Designing a nanobody against a Paenibacillus acetyltransferase

The target was an acetyltransferase from Paenibacillus, possibly a single domain of it: MRFVIEEDRGAFIFEDEKSRKRIGLIMYSIVNRDGIFPWKTIFHELERSLFQEDGRFVEIFQLWVAPEYRRSGIATKLKLKLEELAKTNDVNLIYTHTEEKNKHVIELNEKLGYRIVRRGPIWDEIVRVSLIKQLQ

The starting nanobody, numbered sequentially along its chain, was: QVQLQESGGGLVQAGGSLRLSCAASGSTIFLYAMGWYRQAPGKEREFVAGIRIDGSTKYADSVKGRFTISRDNDTVYLQMNSLKPEDTAVYYCAAHIRDYLSPNVIADYWGQGTQVTVSS

The predicted pose of the binder on its target:
Amino acid sequence: MRFVIEEDRGAFIFEDEKSRKRIGLIMYSIVNRDGIFPWKTIFHELERSLFQEDGRFVEIFQLWVAPEYRRSGIATKLKLKLEELAKTNDVNLIYTHTEEKNKHVIELNEKLGYRIVRRGPIWDEIVRVSLIKQLQ
Amino acid sequence: QVQLQESGGGLVQAGGSLRLSCAASGSTIFLYAMGWYRQAPGKEREFVAGIRIDGSTKYADSVKGRFTISRDNDTVYLQMNSLKPEDTAVYYCAAHIRDYLSPNVIADYWGQGTQVTVSS
Repeated sequence: MRFVIEEDRGAFIFEDEKSRKRIGLIMYSIVNRDGIFPWKTIFHELERSLFQEDGRFVEIFQLWVAPEYRRSGIATKLKLKLEELAKTNDVNLIYTHTEEKNKHVIELNEKLGYRIVRRGPIWDEIVRVSLIKQLQ
Repeated sequence: QVQLQESGGGLVQAGGSLRLSCAASGSTIFLYAMGWYRQAPGKEREFVAGIRIDGSTKYADSVKGRFTISRDNDTVYLQMNSLKPEDTAVYYCAAHIRDYLSPNVIADYWGQGTQVTVSS
């Protein structure tokens, strides 16, 4: 598993060792709920009390596993690795969203301790489910 | 920091084709959603085509079936076929920190632009 960081965003990447093909990745940022966002977001719709005092949280903005490697536990490994990173950075909240139709993704997140906090469009008309996990 | 450079613009007659390229440096381009935007004189910049990190694509209605976005490790392409005078614009390559490819989303990094002119 390879880790890449560029400023305040990072990625954990699973690669096939021989071919160097990506088989899975998770991309994240540490963001501040009290900040201004140049992209469409719903973070200010969420209760401020959900966030730690300094407002920092982890936003997952990409989780991808190659189709031939799905159901192999890679997504779970990537999410758990990101939780370790969040704790190392003194961040206790992780946010993610997915399309409402992705029921297996929603179920996986709930199994991993995420809970739904919002349902609705974010940047387009597609309905998405927003989930958070409180660490500790 | 991502630095983007477009190439492949020029003058072409209506019905013709052009292929735009966008080279990236200073970062790993495949960690970004990539887009092409255009701006005609006196008009607002508009979304043309985008390619997400997973390879899925999105097109503006005005270019569907005529334009194709693709990429390799270091370069994003826009193949433009059946060009019309209304396609005349400066075309910009752009990188998105988030995987949001929508007319309502402002890209985070921009190239300098390349002129495409389609004559009657």

Every structure and outcome here came from computational prediction, and no binding was measured.

The first trial combined Ser27Asn in the binder's CDR1, Ile53His in CDR2 and Arg98Val in CDR3, and the set was expected to hurt. Neither the starting design nor the variant settled into a reliable position on the target, so no contact could explain the result. The starting design remained the best design so far.

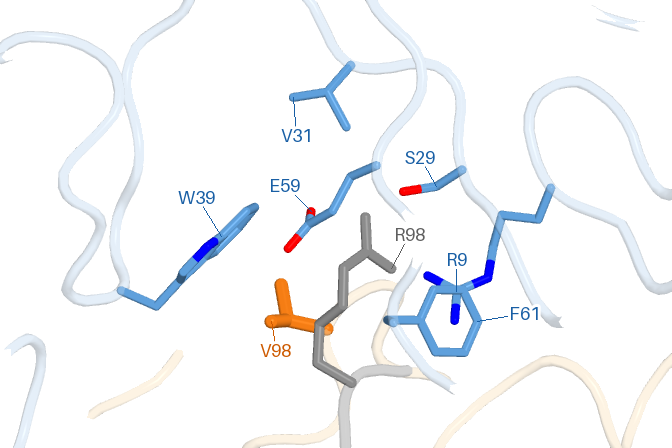
Arg98Val near target Arg9, Ser29, Trp39, Glu59 and Phe61, with the old side chain gray, the new one orange and the target's residues blue. These views use one predicted model apiece and draw its polar contacts as dashes; the text goes by what most predictions agree on, which may be fewer bonds.

In the second trial, Ile53Val was predicted to be tolerated. Valine kept the branched, hydrophobic character of this CDR2 side chain with one carbon fewer. The placement stayed uncertain, and the change was not kept.

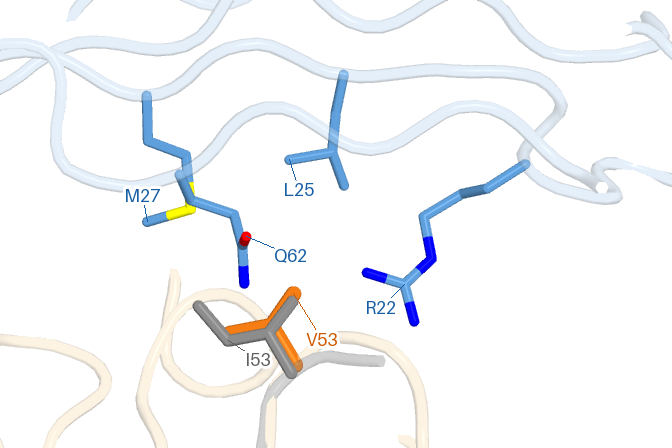
Ile53Val with target Arg22, Leu25, Met27 and Gln62.

The third trial made Arg98Val alone, and the variant was less likely to bind, by the model. Although there were no dependable contacts to compare, replacing this long, positive CDR3 side chain with a short hydrophobic one was unfavorable by itself.

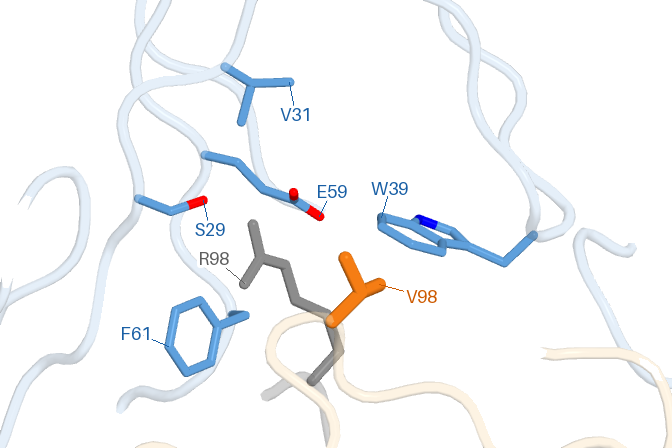
Arg98Val with target Ser29, Val31, Trp39, Glu59 and Phe61.

Thr28Tyr in CDR1 and Arg98Leu in CDR3, paired in the fourth trial, were predicted to be damaging. The binder still had no clear placement. Losing the arginine was a plausible cause, but the new tyrosine could also have contributed.

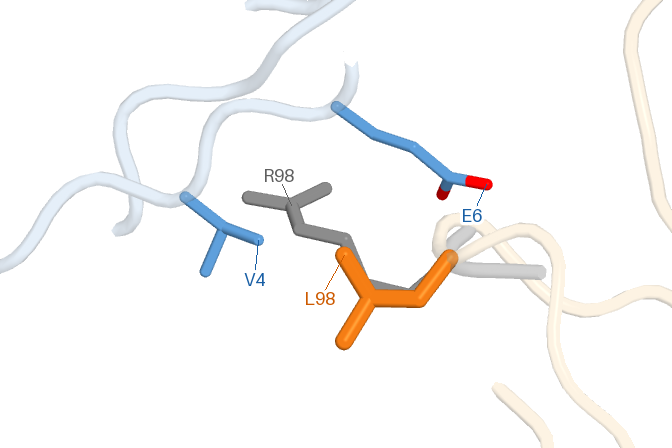
Arg98Leu, with the old binder laid onto the new pose and target Val4 and Glu6 drawn.

The fifth trial brought together Phe30Asp in CDR1 with Arg98Tyr and Asn104Leu in CDR3, a combination expected to hurt. It removed a positive charge and added a negative one, but with the interface unresolved, no single change could be blamed.

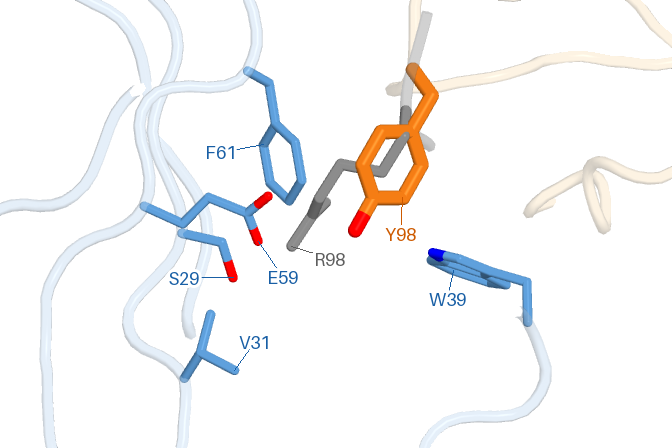
Arg98Tyr with target Ser29, Val31, Trp39, Glu59 and Phe61.

Tyr32Lys, in the sixth trial, left the binder less likely to bind, by the model. A flexible, positive side chain replaced an aromatic ring in CDR1, and neither version gave contacts firm enough to interpret.

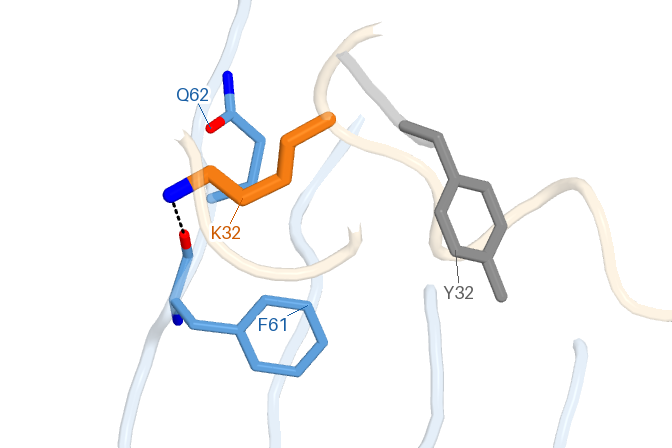
Tyr32Lys, with the old binder laid onto the new pose and target Phe61 and Gln62 drawn.

The seventh trial put the opposite charge there with Tyr32Asp, which was also predicted to be damaging. The pose remained uncertain. Since both charges fared poorly, the sign of the charge was probably not the issue.

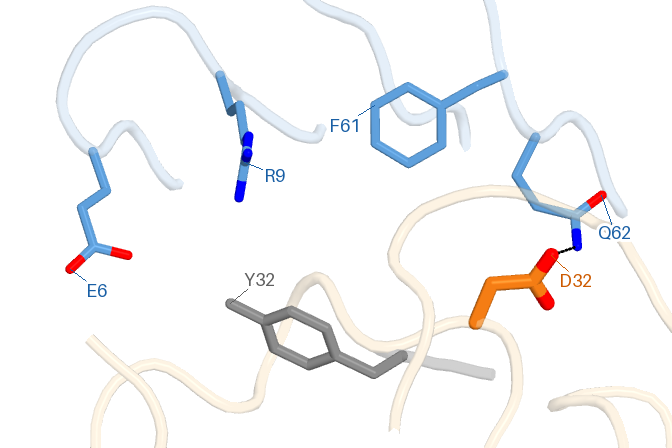
Tyr32Asp with target Glu6, Arg9, Phe61 and Gln62.

In the eighth trial, Tyr32Phe was expected to hurt. Phenylalanine kept the ring and lacked only the hydroxyl. This suggested a use for an uncharged polar group here, though no trustworthy pose showed a partner for it.

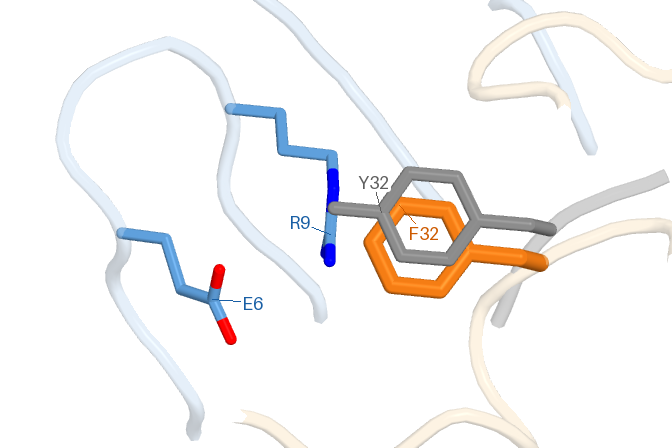
Tyr32Phe with target Glu6 and Arg9.

The ninth trial joined Tyr32Gln in CDR1 to Tyr100Ile in CDR3, and the pair was predicted to be tolerated. Glutamine, like tyrosine, can form hydrogen bonds without carrying a charge, but the two changes might also have offset each other. The interface was still undefined, and the starting design stayed in place.

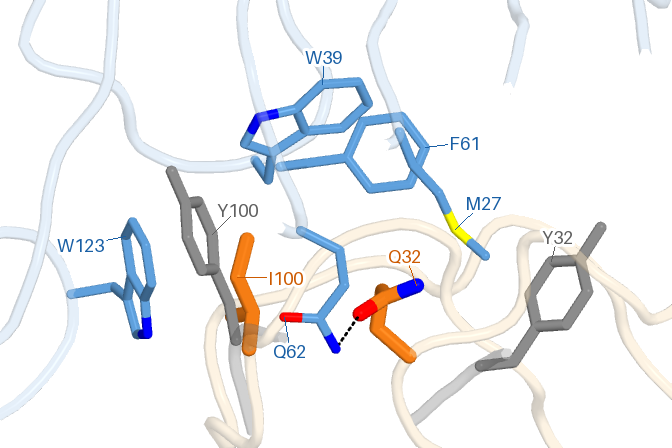
Tyr32Gln and Tyr100Ile, with the old binder laid onto the new pose and target Met27, Trp39, Phe61, Gln62 and Trp123 drawn.

Ser102Leu in CDR3, the tenth trial, was expected to help, and it gave the new best design so far. The binder now took up a defined position on the target, yet the leucine made no consistent contact with it. The contacts therefore did not explain the gain, which may have come from an effect on the loop's shape.

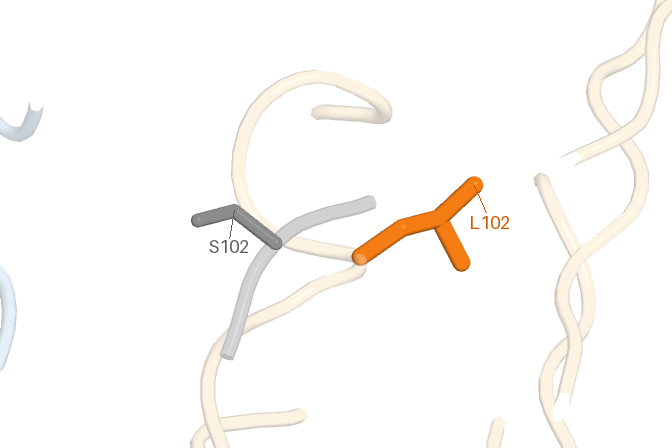
Ser102Leu, with the old binder laid onto the new pose and no target residue near enough to draw.

The eleventh trial added Arg98Met to that design and was predicted to be severely damaging. The arginine had formed a salt bridge with target Glu59 and a hydrogen bond with target Ser29, while lying against target Trp39 and Phe61. With methionine, the defined pose was lost. Methionine is long and can pack against rings, so the charged tip was probably what mattered, a reading consistent with the earlier valine, leucine and tyrosine variants.

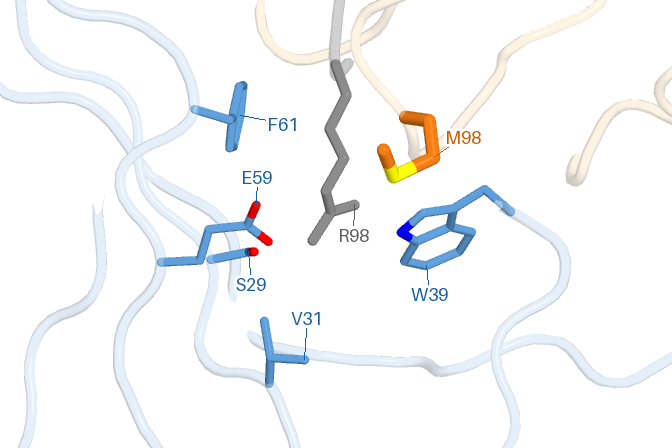
Arg98Met with target Ser29, Val31, Trp39, Glu59 and Phe61.

With Leu31Tyr in CDR1 and Tyr109Arg in CDR3, the twelfth trial's variant was less likely to bind, by the model. Binder Leu31 had rested on target Ala11 and Met27, whereas Tyr109 had only grazed target Glu6. The placement became uncertain. A bulky ring may have fitted the small hydrophobic patch poorly, though neither change was tested alone.

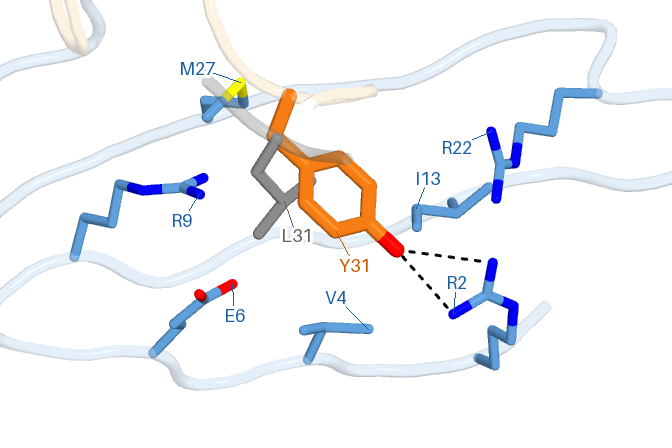
Leu31Tyr with target Val4, Glu6, Arg9, Ile13 and Met27.

In the thirteenth trial, Ile97Glu in CDR3 was expected to hurt. The isoleucine had nestled against target Arg9, Met27 and Phe61, and the variant had no reliable pose. Even with an arginine nearby, the site seemed to need a nonpolar side chain, perhaps because burying a carboxylate beside methionine and phenylalanine is costly.

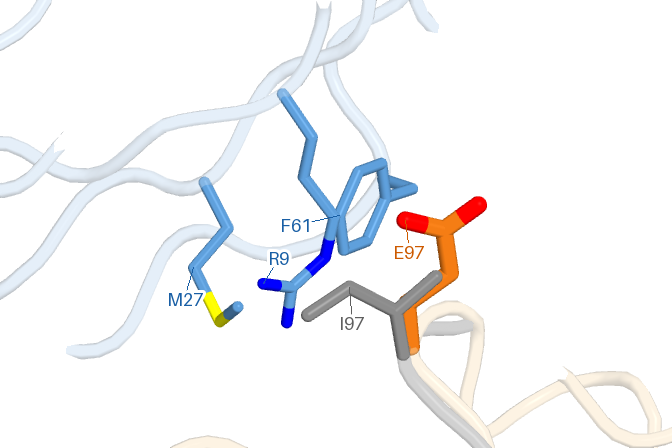
Ile97Glu with target Arg9, Met27 and Phe61.

Tyr100Thr was predicted to be damaging in the fourteenth trial. This CDR3 tyrosine had hydrogen-bonded to target Glu59 and packed against target Phe61, His97 and Trp123, and without it the placement was no longer dependable. Threonine kept a hydroxyl but probably lacked the reach and surface to do both jobs. The tolerated isoleucine variant had come with a second change, in a design with no defined interface to lose.

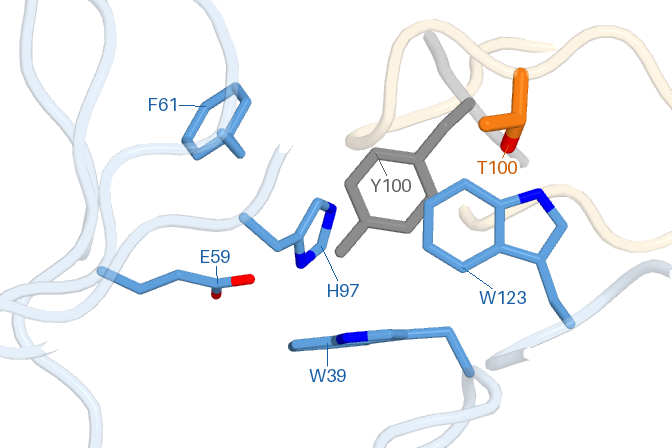
Tyr100Thr with target Trp39, Glu59, Phe61, His97 and Trp123.

The fifteenth trial combined Phe30Tyr and Leu31Tyr in CDR1 with Asp99Leu in CDR3, and the result was far less likely to bind, by the model. Binder Phe30 had lain against target Ile13 and Arg22, and Leu31 against target Ala11 and Met27. Binder Asp99 had made a hydrogen bond to target Gln62, which a leucine side chain cannot form. The pose became unreliable, and any of the changes could have been responsible.

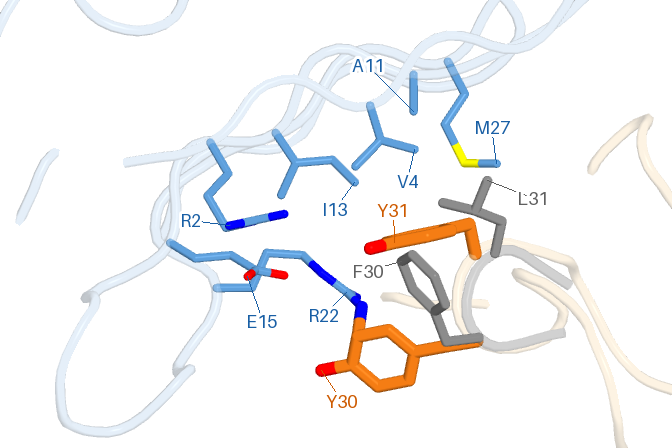
Leu31Tyr and Phe30Tyr with target Val4, Ala11, Ile13, Arg22 and Met27.

Leu31Ile in CDR1, Asp54Tyr in CDR2 and Tyr100Ala in CDR3 made up the sixteenth trial and were together expected to hurt. They altered the residues touching target Ala11 and Met27, target Trp64, and the aromatic cluster beside target Glu59, respectively. No clear pose survived. Given the threonine result, removing the ring at binder position 100 was a likely contributor.

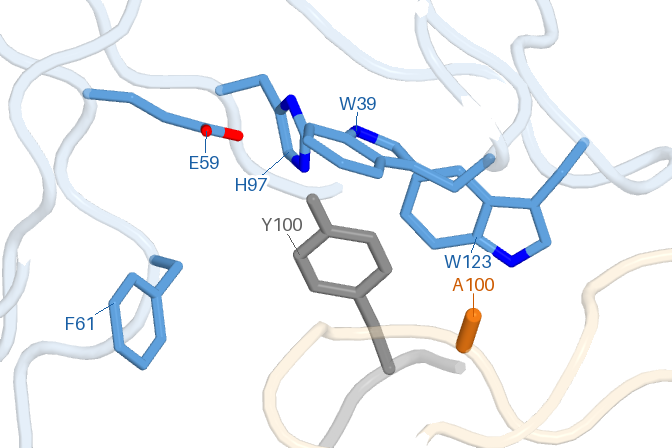
Tyr100Ala with target Trp39, Glu59, Phe61, His97 and Trp123.

The seventeenth trial paired Ile53Trp in CDR2 with Ile97Phe in CDR3, and it was predicted to be highly advantageous. Where Ile53 had touched only target Leu25, tryptophan also reached target Arg22 and Trp64. Phe97 kept the contacts with target Arg9, Met27 and Phe61 and added target Gly10, whose lack of a side chain can leave room for a flat ring.

Meanwhile in CDR1, binder Thr28 met target Val4, and binder Tyr32 packed against target Glu6 and hydrogen-bonded to target Arg9, while binder Leu31 lost touch with target Met27. The larger rings plausibly filled the interface better, although their separate shares were unknown. Both were carried forward in the best design so far.

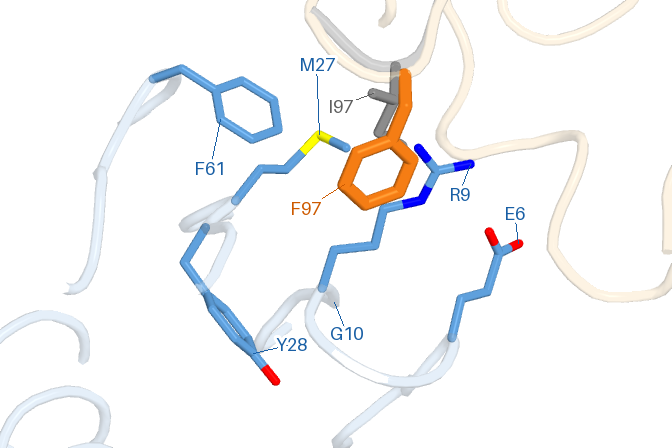
Ile97Phe with target Arg9, Gly10, Met27 and Phe61.

In the eighteenth trial, Arg52Tyr in CDR2, with Asp99Glu and Pro103Gly in CDR3, made the design more likely to bind, by the model, and all three were kept. Glu99 preserved the hydrogen bond to target Gln62 and, being one carbon longer, also packed against it. Binder Leu31 regained target Met27. Binder positions 52 and 103 had no lasting target contact before or after, but could have acted through loop shape, so glutamate could not be given sole credit.

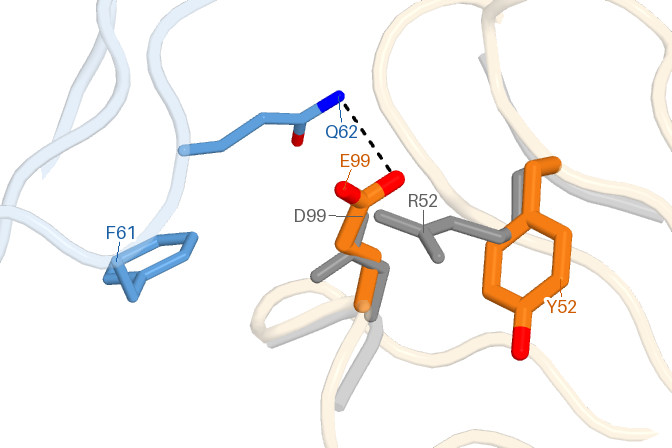
Asp99Glu and Arg52Tyr with target Phe61 and Gln62.

That design was the best overall, carrying Arg52Tyr, Ile53Trp, Ile97Phe, Asp99Glu, Ser102Leu and Pro103Gly. It had a confidently modelled interface and was far more likely than the start to bind, by the model. Its sequence was: QVQLQESGGGLVQAGGSLRLSCAASGSTIFLYAMGWYRQAPGKEREFVAGIYWDGSTKYADSVKGRFTISRDNDTVYLQMNSLKPEDTAVYYCAAHFREYLLGNVIADYWGQGTQVTVSS

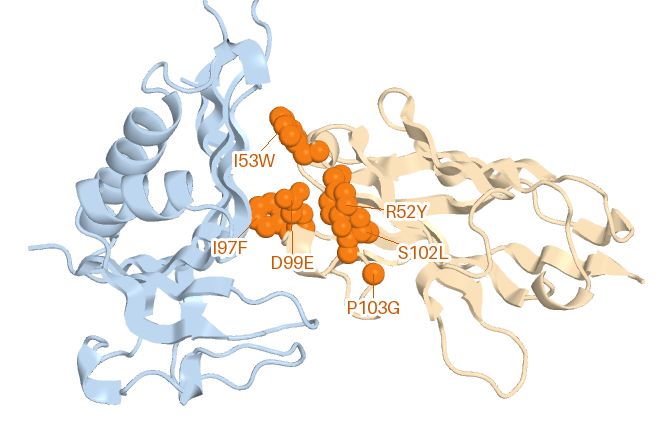
The whole final complex, with the target pale blue, the binder pale orange and side chains that differ from the start as orange spheres.

The predictions favored a binder that covered the target's strands and nearby loops with aromatic side chains, supported by well-placed polar groups. In CDR3, they favored arginine at 98 for target Glu59 and Ser29, despite the like charge of target Arg9 nearby, and tyrosine at 100 for target Glu59, Trp39, Phe61, His97 and Trp123. Position 97 suited a hydrophobic residue over target Met27 and Phe61, and phenylalanine there did best alongside tryptophan at 53, which covered target Arg22, Leu25 and Trp64. An acidic residue at 99 hydrogen-bonded to target Gln62, and leucine at 102 was favored without steady contact.

In the modelled complex, the binder's Phe30 and Leu31 supplied hydrophobic packing, its Thr28 and Tyr32 hydrogen-bonded to target Glu6, and its Tyr32 and Asp108 engaged target Arg9. Binder Leu101 and Ile106 leaned on target Trp39. The predictions argued against removing the charge at binder position 98, placing an acid at 97 or shrinking 100 to a small residue. With less structural support, they also disfavored a charge or phenylalanine at 32, and tyrosine at 31, which was tried only in combination.